The target is a SAM domain-containing protein from Strongyloididae: MSRPYKINFHRPMCFWNANEVEAWLKIKKPKLALRYSGIFINNYVTGRVLVDLTEADLAEIGVNNHEERQELLVEIKKGRLTSDLDEMMKLKDI

The starting binder is a nanobody, numbered sequentially along its chain: QVQLQESGGGLVQAGGSLRLSCAASGGDISDYSLAWFRQAPGKAREFAAGIPRKGTGTDYEDSVKGRFTISRDNAKNTMYLQMNSLKPEDTAVYYCAAAEVVLRRYLVKKYIYKYWGKGTQVTVSS

The two are predicted to dock like this:
């Protein structure tokens, strides 16, 4: 898939499938996605796995550079925060 | 969609050995991380041994380390559990399971396994 879908599926990050995680990575960090989107797909990193990833997990699947692992972890935490805030906003409106 | 079938269970005396097999059809086991879970009477189904899709890092529940060996033969599309020095507390229904997630620390997590066999009874008498 050469063109990413929109990543706003109006649902929490932890429910994303592996293709949605790939699309998110391509949008948020295109340079890292060029290097690592293939290993994310090949290791079946779904949203449920993504939200719980550690630096050790990233090294295990082949992200061998510490700086890049930290950059990915920061984006994951930002995405999780956005998902959590969106869910809180939905509960407030209901 | 892969289907899994266990065999090799039975009755064995303490100190004995059994080899369980998990034959796969409808899919290739090389695409999966594989595990054995076991369920003793009155207990939850718990992780016994796992082998990741990639690499060679097997993992074992502490009480079976050194006695059980998980392996796979991709050419025969079959996973095995060699169980040696069996104890009465090893009595359980043993289930084979398969998952697409490859991370080693997830091997123990029951919720990642999408495909399950029907189980085979292992009974260890004193």
């Amino acid at each position: 898939m050469s063109r990413p879908y929109k990543i706003n599926f109006h649902r929490p990050m932890c429910f994303w499938n592996a293709n949605e995680v790939e699309a998110w990575l391509k949008i948020k960090k295109p340079k890292l996605a060029l290097r690592y989107s293939g290993i994310f797909i090949n290791n079946y990193v779904t949203g449920r796995v993504l939200v719980d990833l550690t630096e050790a997990d990233l090294a295990e699947i082949g992200v061998n550079n510490h700086e890049e692992r930290q950059e990915l972890l920061v984006e994951i935490k930002k995405g999780r925060l956005t998902s959590d805030l969106d869910e809180m906003m939905k509960l407030k409106d209901i | 969609q892969v289907q899994l079938q266990e065999s090799g269970g039975g009755l064995v005396q303490a100190g004995g050995s059994l080899r369980l097999s998990c034959a796969a059809s409808g899919g290739d086991i090389s695409d999966y991380s594989l595990a054995w879970f076991r369920q003793a009477p009155g207990k939850a189904r718990e992780f016994a041994a796992g082998i990741p899709r990639k690499g060679t890092g097997t993992d074992y529940e502490d009480s079976v380390k050194g006695r059980f060996t998980i392996s796979r033969d991709n050419a025969k599309n079959t996973m095995y559990l060699q169980m040696n020095s069996l104890k009465p507390e090893d009595t359980a229904v043993y289930y084979c399971a398969a998952a697409e997630v490859v991370l080693r620390r997830y091997l123990v997590k029951k919720y990642i396994y999408k495909y399950w066999g029907k189980g085979t009874q292992v009974t260890v008498s004193s």

All structures and binding outcomes here are computed predictions, not measurements.

## Trial 1

We begin with V102N/Y111E in the binder's CDR3. Predicted outcome: a gain of affinity. V102 only rests against target N43, whereas N102 adds side-chain and backbone hydrogen bonds to it. Y111 lies against target R48, and E111 forms a salt bridge there. Binder L103 loses contact with target E60. Both replacements suit their polar partners, so either may explain the gain, and both are kept.

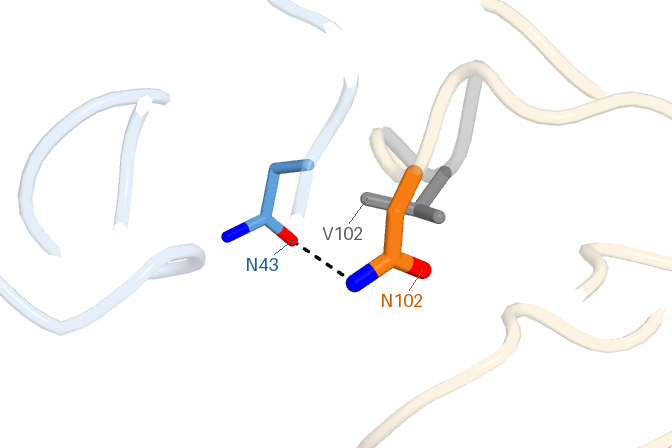
V102N beside target N43, with the old side chain gray, the new one orange and target residues blue. Throughout, dashed lines are the polar contacts of just the one model drawn; only those that persist from model to model count as bonds in the text.

## Trial 2

Bearing L103K, the binder is predicted to hold the target far less strongly. L103 in CDR3 lies against target D57 and I61. Lysine might seem a good partner for aspartate, but the variant has no reliable placement on the target. Putting a charge against nonpolar I61 is a plausible cost. Leucine stays.

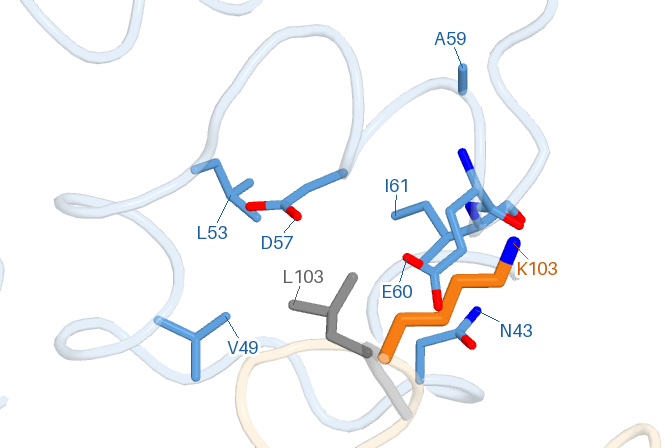
L103K laid onto the earlier pose, near target D57, E60 and I61.

## Trial 3

Consider E100D/R105I, both in CDR3. Relative to the best design so far, predicted affinity is greatly lowered. E100 rests on target Y44, while R105 forms salt bridges with target D52 and D57 and a hydrogen bond to the D52 backbone. Aspartate has less reach than glutamate, and isoleucine cannot pair with acids. The variant's position is uncertain, and both replacements are dropped.

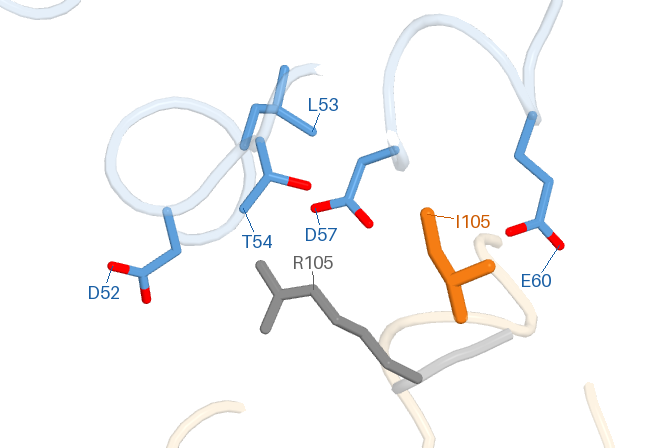
R105I near target D52 and D57.

## Trial 4

The pair R53Y/Y106R compromises predicted affinity. R53 in CDR2 hydrogen-bonds to the target's N42 backbone and to N43. Y106 in CDR3 covers target V49 and hydrogen-bonds to D52. No dependable pose emerges, so we can only infer that losing arginine's hydrogen bonds, the ring against V49, or both is costly. Neither replacement is kept.

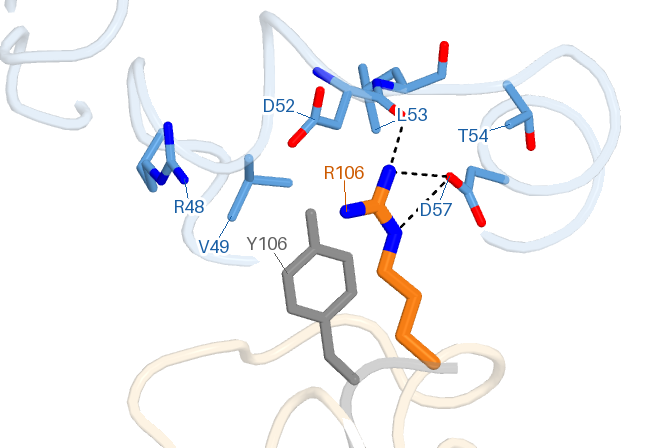
Y106R near target R48, V49 and D52.

## Trial 5

Next comes K54Y/E100D. Predicted outcome: a loss of affinity. K54 in CDR2 has no steady contact to lose, while E100 lies against target Y44. This second setback involving D100 suggests that a shorter side chain serves Y44 poorly, but D100 is never tested alone and this complex is not modelled with confidence. The pair is discarded.

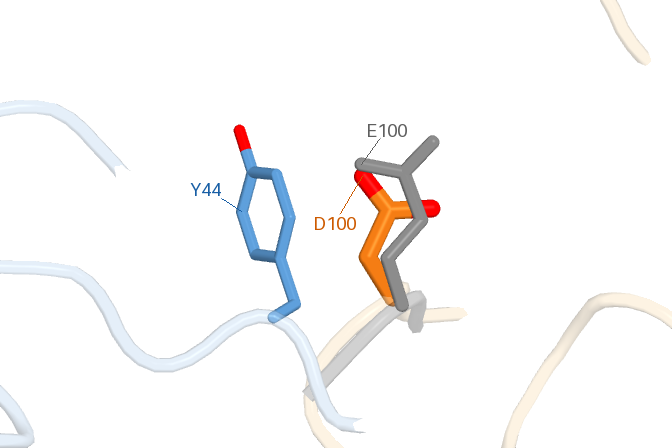
E100D beside target Y44.

## Trial 6

With L103R/Y106F, the binder is expected to bind much more weakly. Arginine replaces the leucine against target D57 and I61, and phenylalanine lacks the hydroxyl that bonds to target D52. The variant finds no trustworthy pose. The resemblance to L103K points toward the charge at 103, although the pair cannot separate the two effects. Both are dropped.

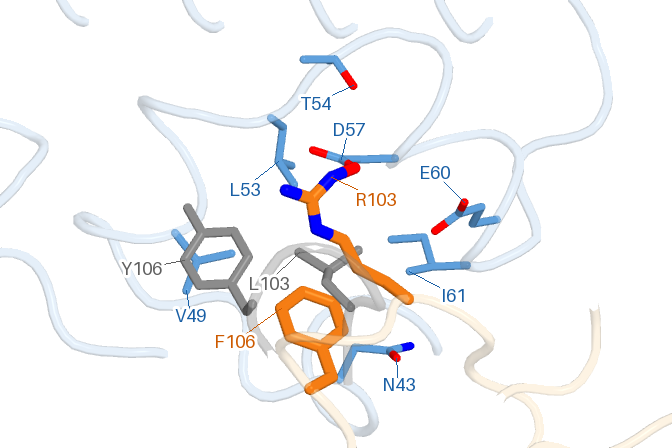
L103R/Y106F near target V49, D57 and I61.

## Trial 7

Consider L103F. Predicted affinity is lowered relative to the best design so far. Phenylalanine keeps leucine's contacts with target D57 and I61 and also reaches V45, V49 and L53. The contacts alone do not explain the loss, though the rigid ring may fit awkwardly. Touching more of the target does not guarantee a better design, and leucine remains.

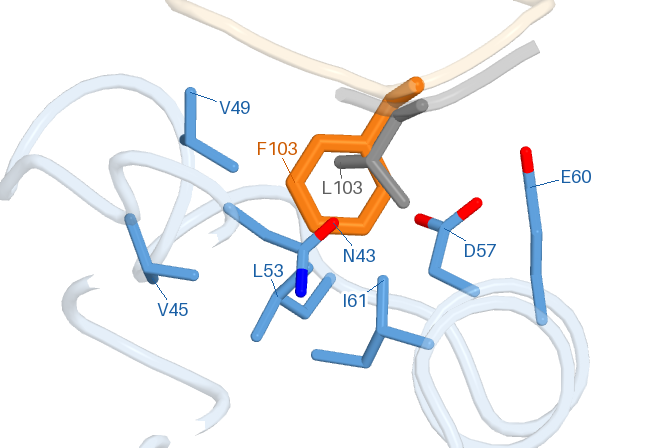
L103F among target V45, V49, L53, D57 and I61.

## Trial 8

The pair R104L/R105D severely compromises predicted affinity. Binder R104 bonds to target E60 through its backbone, which leucine could in principle also do. D105, however, puts a negative charge where arginine paired with target D52 and D57. Repulsion is a likely explanation, though the pose is unresolved and the replacements come together. Neither is carried forward.

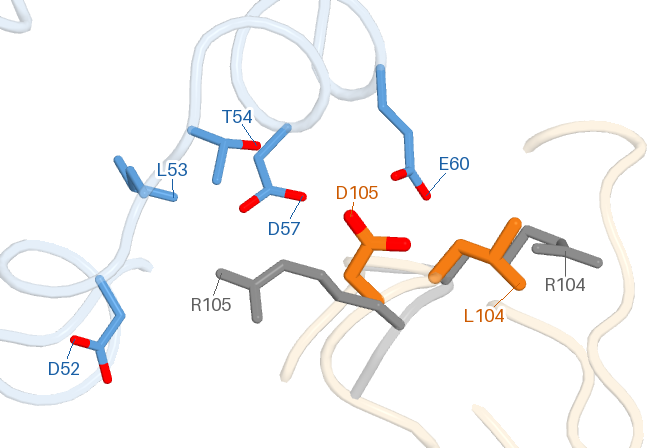
R104L/R105D near target D52, D57 and E60.

## Trial 9

Now take E100L/N102W. Predicted outcome: a loss of affinity. Leucine removes the polar tip beside target Y44, and bulky tryptophan cannot reproduce asparagine's amide bonding to target N43. The model cannot place this variant reliably, so either change may be responsible. E100 and N102 stay.

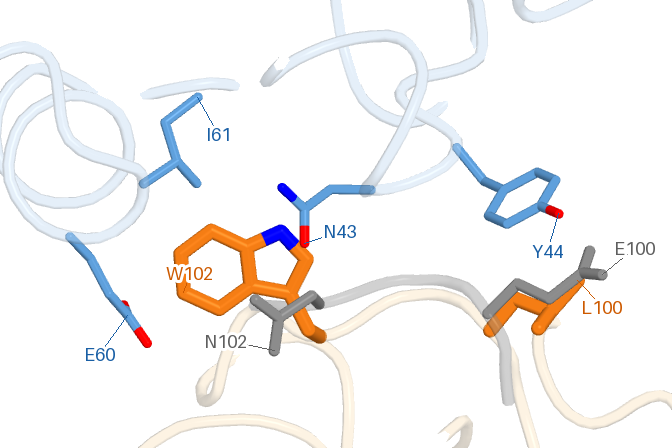
E100L/N102W near target N43 and Y44.

## Trial 10

Bearing L103I/R104Y, the binder is predicted to bind more strongly. I103 still touches target D57 but no longer I61, and Y104 keeps the backbone hydrogen bond to target E60. Binder E111 loses its salt bridge with target R48. These contacts do not account for the gain; a subtle change in loop shape is one possibility. Both replacements enter the best design so far.

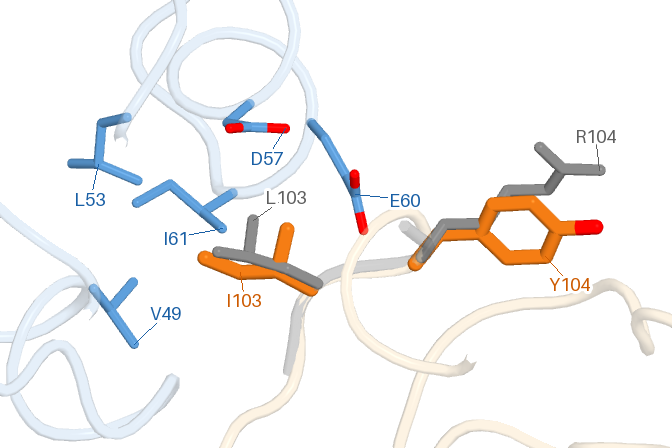
L103I/R104Y near target D57, E60 and I61.

## Trial 11

Consider R53Y/I103R. Against the new best design so far, predicted affinity falls steeply. Tyrosine replaces the arginine that bonds to the target's N42 backbone, and arginine replaces the isoleucine against target D57. No convincing pose results. Every positive residue tried at 103 has now accompanied a large loss, though R53Y may contribute here. Both are rejected.

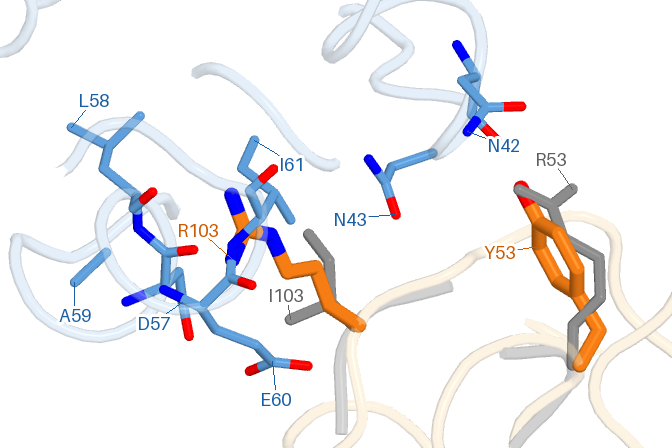
R53Y/I103R laid onto the earlier pose, near target N42, D57 and I61.

## Trial 12

The Y106F replacement boosts predicted affinity. Y106 touches target V49 and D52 and hydrogen-bonds to the latter. F106 gives up that bond, keeps the packing and reaches target L53. Elsewhere, binder I103 meets target I61, and binder K109 and E111 gain salt bridges to target D52 and R48 respectively, while N102 loses its packing against target N43.

Removing the hydroxyl probably lets the ring settle against a nonpolar patch. F106 is kept, and its success alone makes L103R the likelier cause of the loss in trial 6.

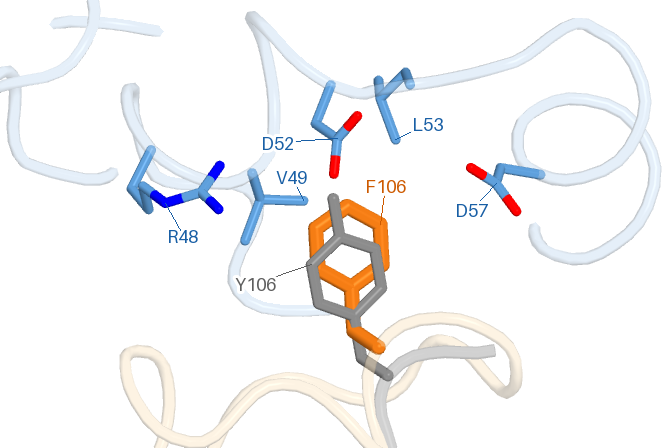
Y106F beside target V49, D52 and L53.

## Trial 13

We turn to E100P/Y104R. Predicted outcome: a loss of affinity. By now E100 both touches and hydrogen-bonds to target Y44; proline keeps only the packing. R104 retains the backbone bond to target E60. The lost hydrogen bond, or proline's constraint on the loop, is the more evident suspect. Neither replacement is kept.

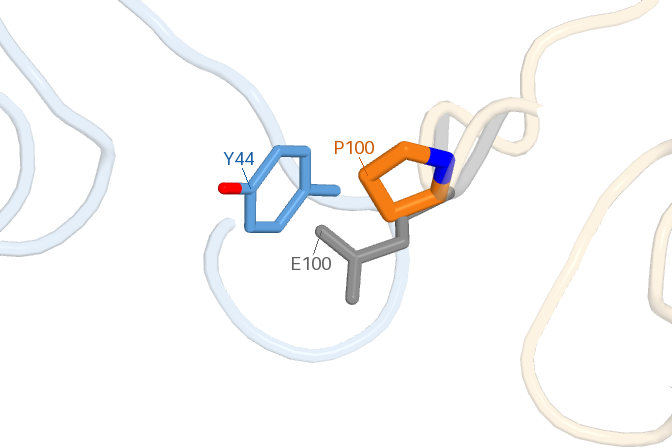
E100P beside target Y44.

## Trial 14

With P52L/E100Q, the binder is expected to hold the target more tightly. P52 in CDR2 has no steady contact, and L52 only grazes target E60. Q100 preserves the packing and hydrogen bond with target Y44, and binder N102 regains its packing against target N43. Glutamine offers glutamate's reach without its charge, which may suit this acidic surface, but the credit cannot be divided. Both are carried forward.

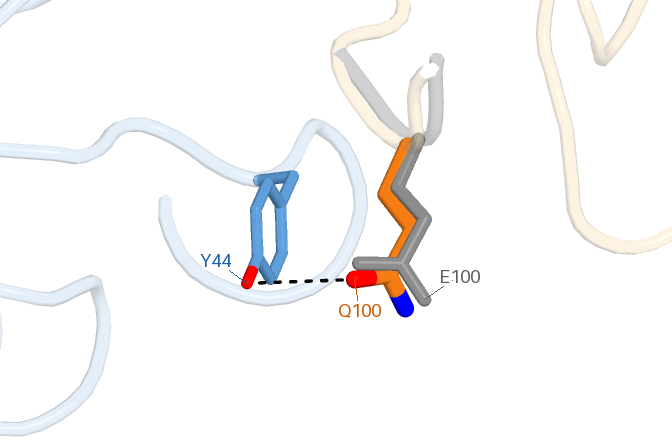
E100Q beside target Y44.

## Trial 15

Consider R105V. Relative to the best design so far, predicted affinity is greatly lowered. R105 bonds to the target's D52 backbone and forms a salt bridge with D57. A short, nonpolar valine side chain can do neither, and the variant loses a well-defined pose. This single replacement isolates the importance of arginine, which stays.

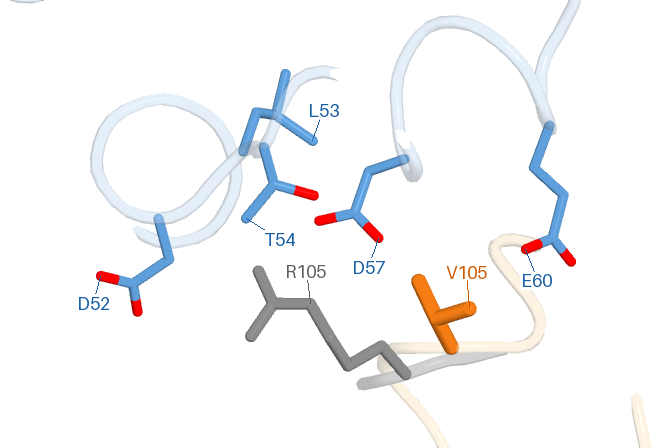
R105V near target D52 and D57.

## Trial 16

The pair Q100L/R105G compromises predicted affinity. L100 rests on target Y44 without a hydrogen bond, and G105 only brushes target D57 and E60, losing arginine's polar interactions. Binder N102 also loses packing against target N43. The drop is milder than with valine, perhaps because glycine puts no nonpolar bulk among the acids. Both replacements are dropped.

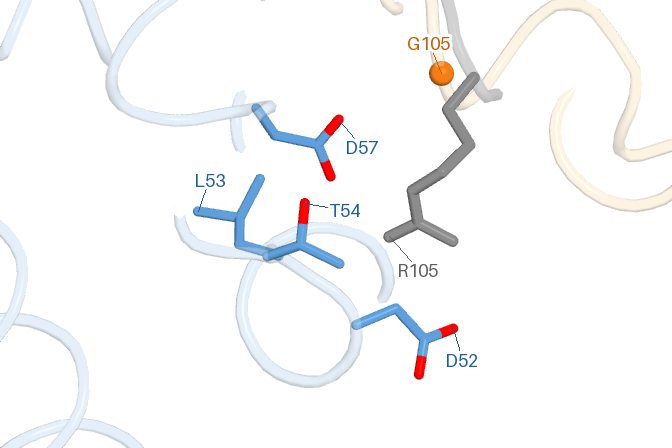
R105G near target D52 and D57.

## Trial 17

Next is Y104R/K114E. Predicted outcome: essentially no change in affinity. Either residue at 104 bonds to target E60 through its backbone, and position 114 in CDR3 has no steady contact before or after. Unless the effects cancel, tyrosine and arginine serve about equally at 104, pointing to L103I in trial 10 and E100P in trial 13 as the influential changes. The best design so far stands.

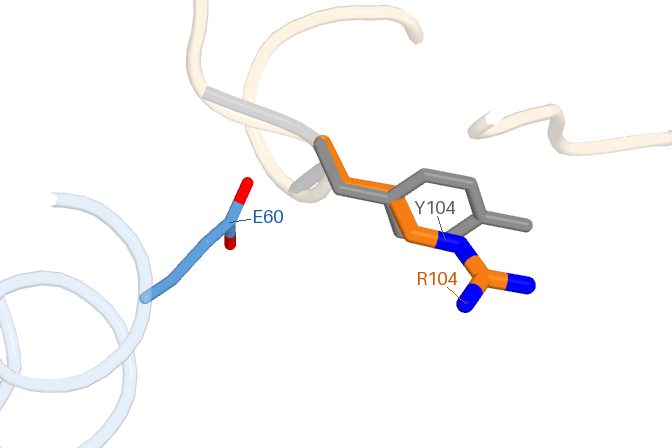
Y104R beside target E60.

## Trial 18

Bearing L52N/V101F, the binder is predicted to bind far less strongly. N52 loses leucine's faint contact with target E60. In CDR3, V101 touches target V49, and F101 reaches Y44 as well. However, binder N102 loses its backbone bond and packing with target N43, and F106 loses target L53. The larger ring may displace the loop, though it is not tested alone. Neither replacement is kept.

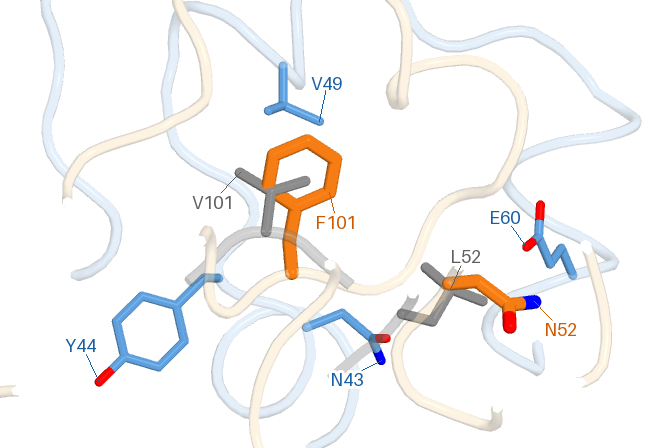
L52N/V101F near target N43, Y44, V49 and E60.

## The final design

The best design overall comes from trial 14 and carries P52L/E100Q/V102N/L103I/R104Y/Y106F/Y111E. It is predicted to bind far better than the start, with a confidently modelled interface.

Its sequence is: QVQLQESGGGLVQAGGSLRLSCAASGGDISDYSLAWFRQAPGKAREFAAGILRKGTGTDYEDSVKGRFTISRDNAKNTMYLQMNSLKPEDTAVYYCAAAQVNIYRFLVKKEIYKYWGKGTQVTVSS

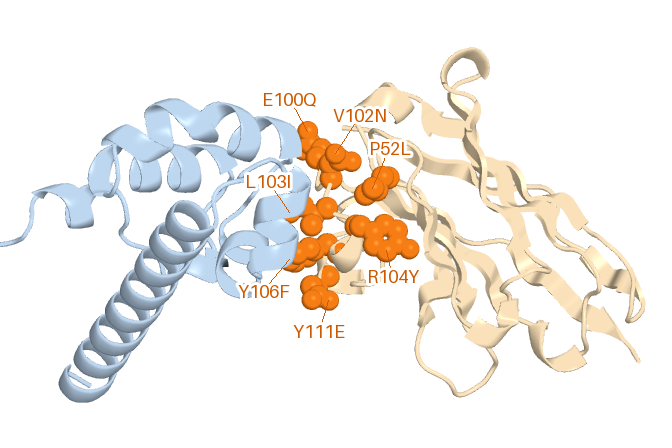
The final complex, with the target pale blue, the binder pale orange and side chains that differ from the start as orange spheres.

## What the predictions favor

CDR3 carries most of the interface, helped by binder R53 bonding to the target's N42 backbone. The predictions favor arginine at binder position 105, facing target D52 and D57, and phenylalanine at 106, against target V49 and L53. Position 103 does best with a medium-sized aliphatic residue against target D57 and I61.

With less certainty, since the evidence comes from paired replacements, they favor glutamine at 100 for target Y44, a small valine at 101 for V49, asparagine at 102 for N43 and glutamate at 111 for R48. Position 104 meets target E60 through its backbone and appears to accept tyrosine or arginine.

The predictions argue against replacing R105 and against a positive charge or phenylalanine at 103, even though nearby acids and extra contacts make those choices tempting. They also caution against large rings at 101 or 102, tyrosine at 53, and short or nonpolar residues at 100.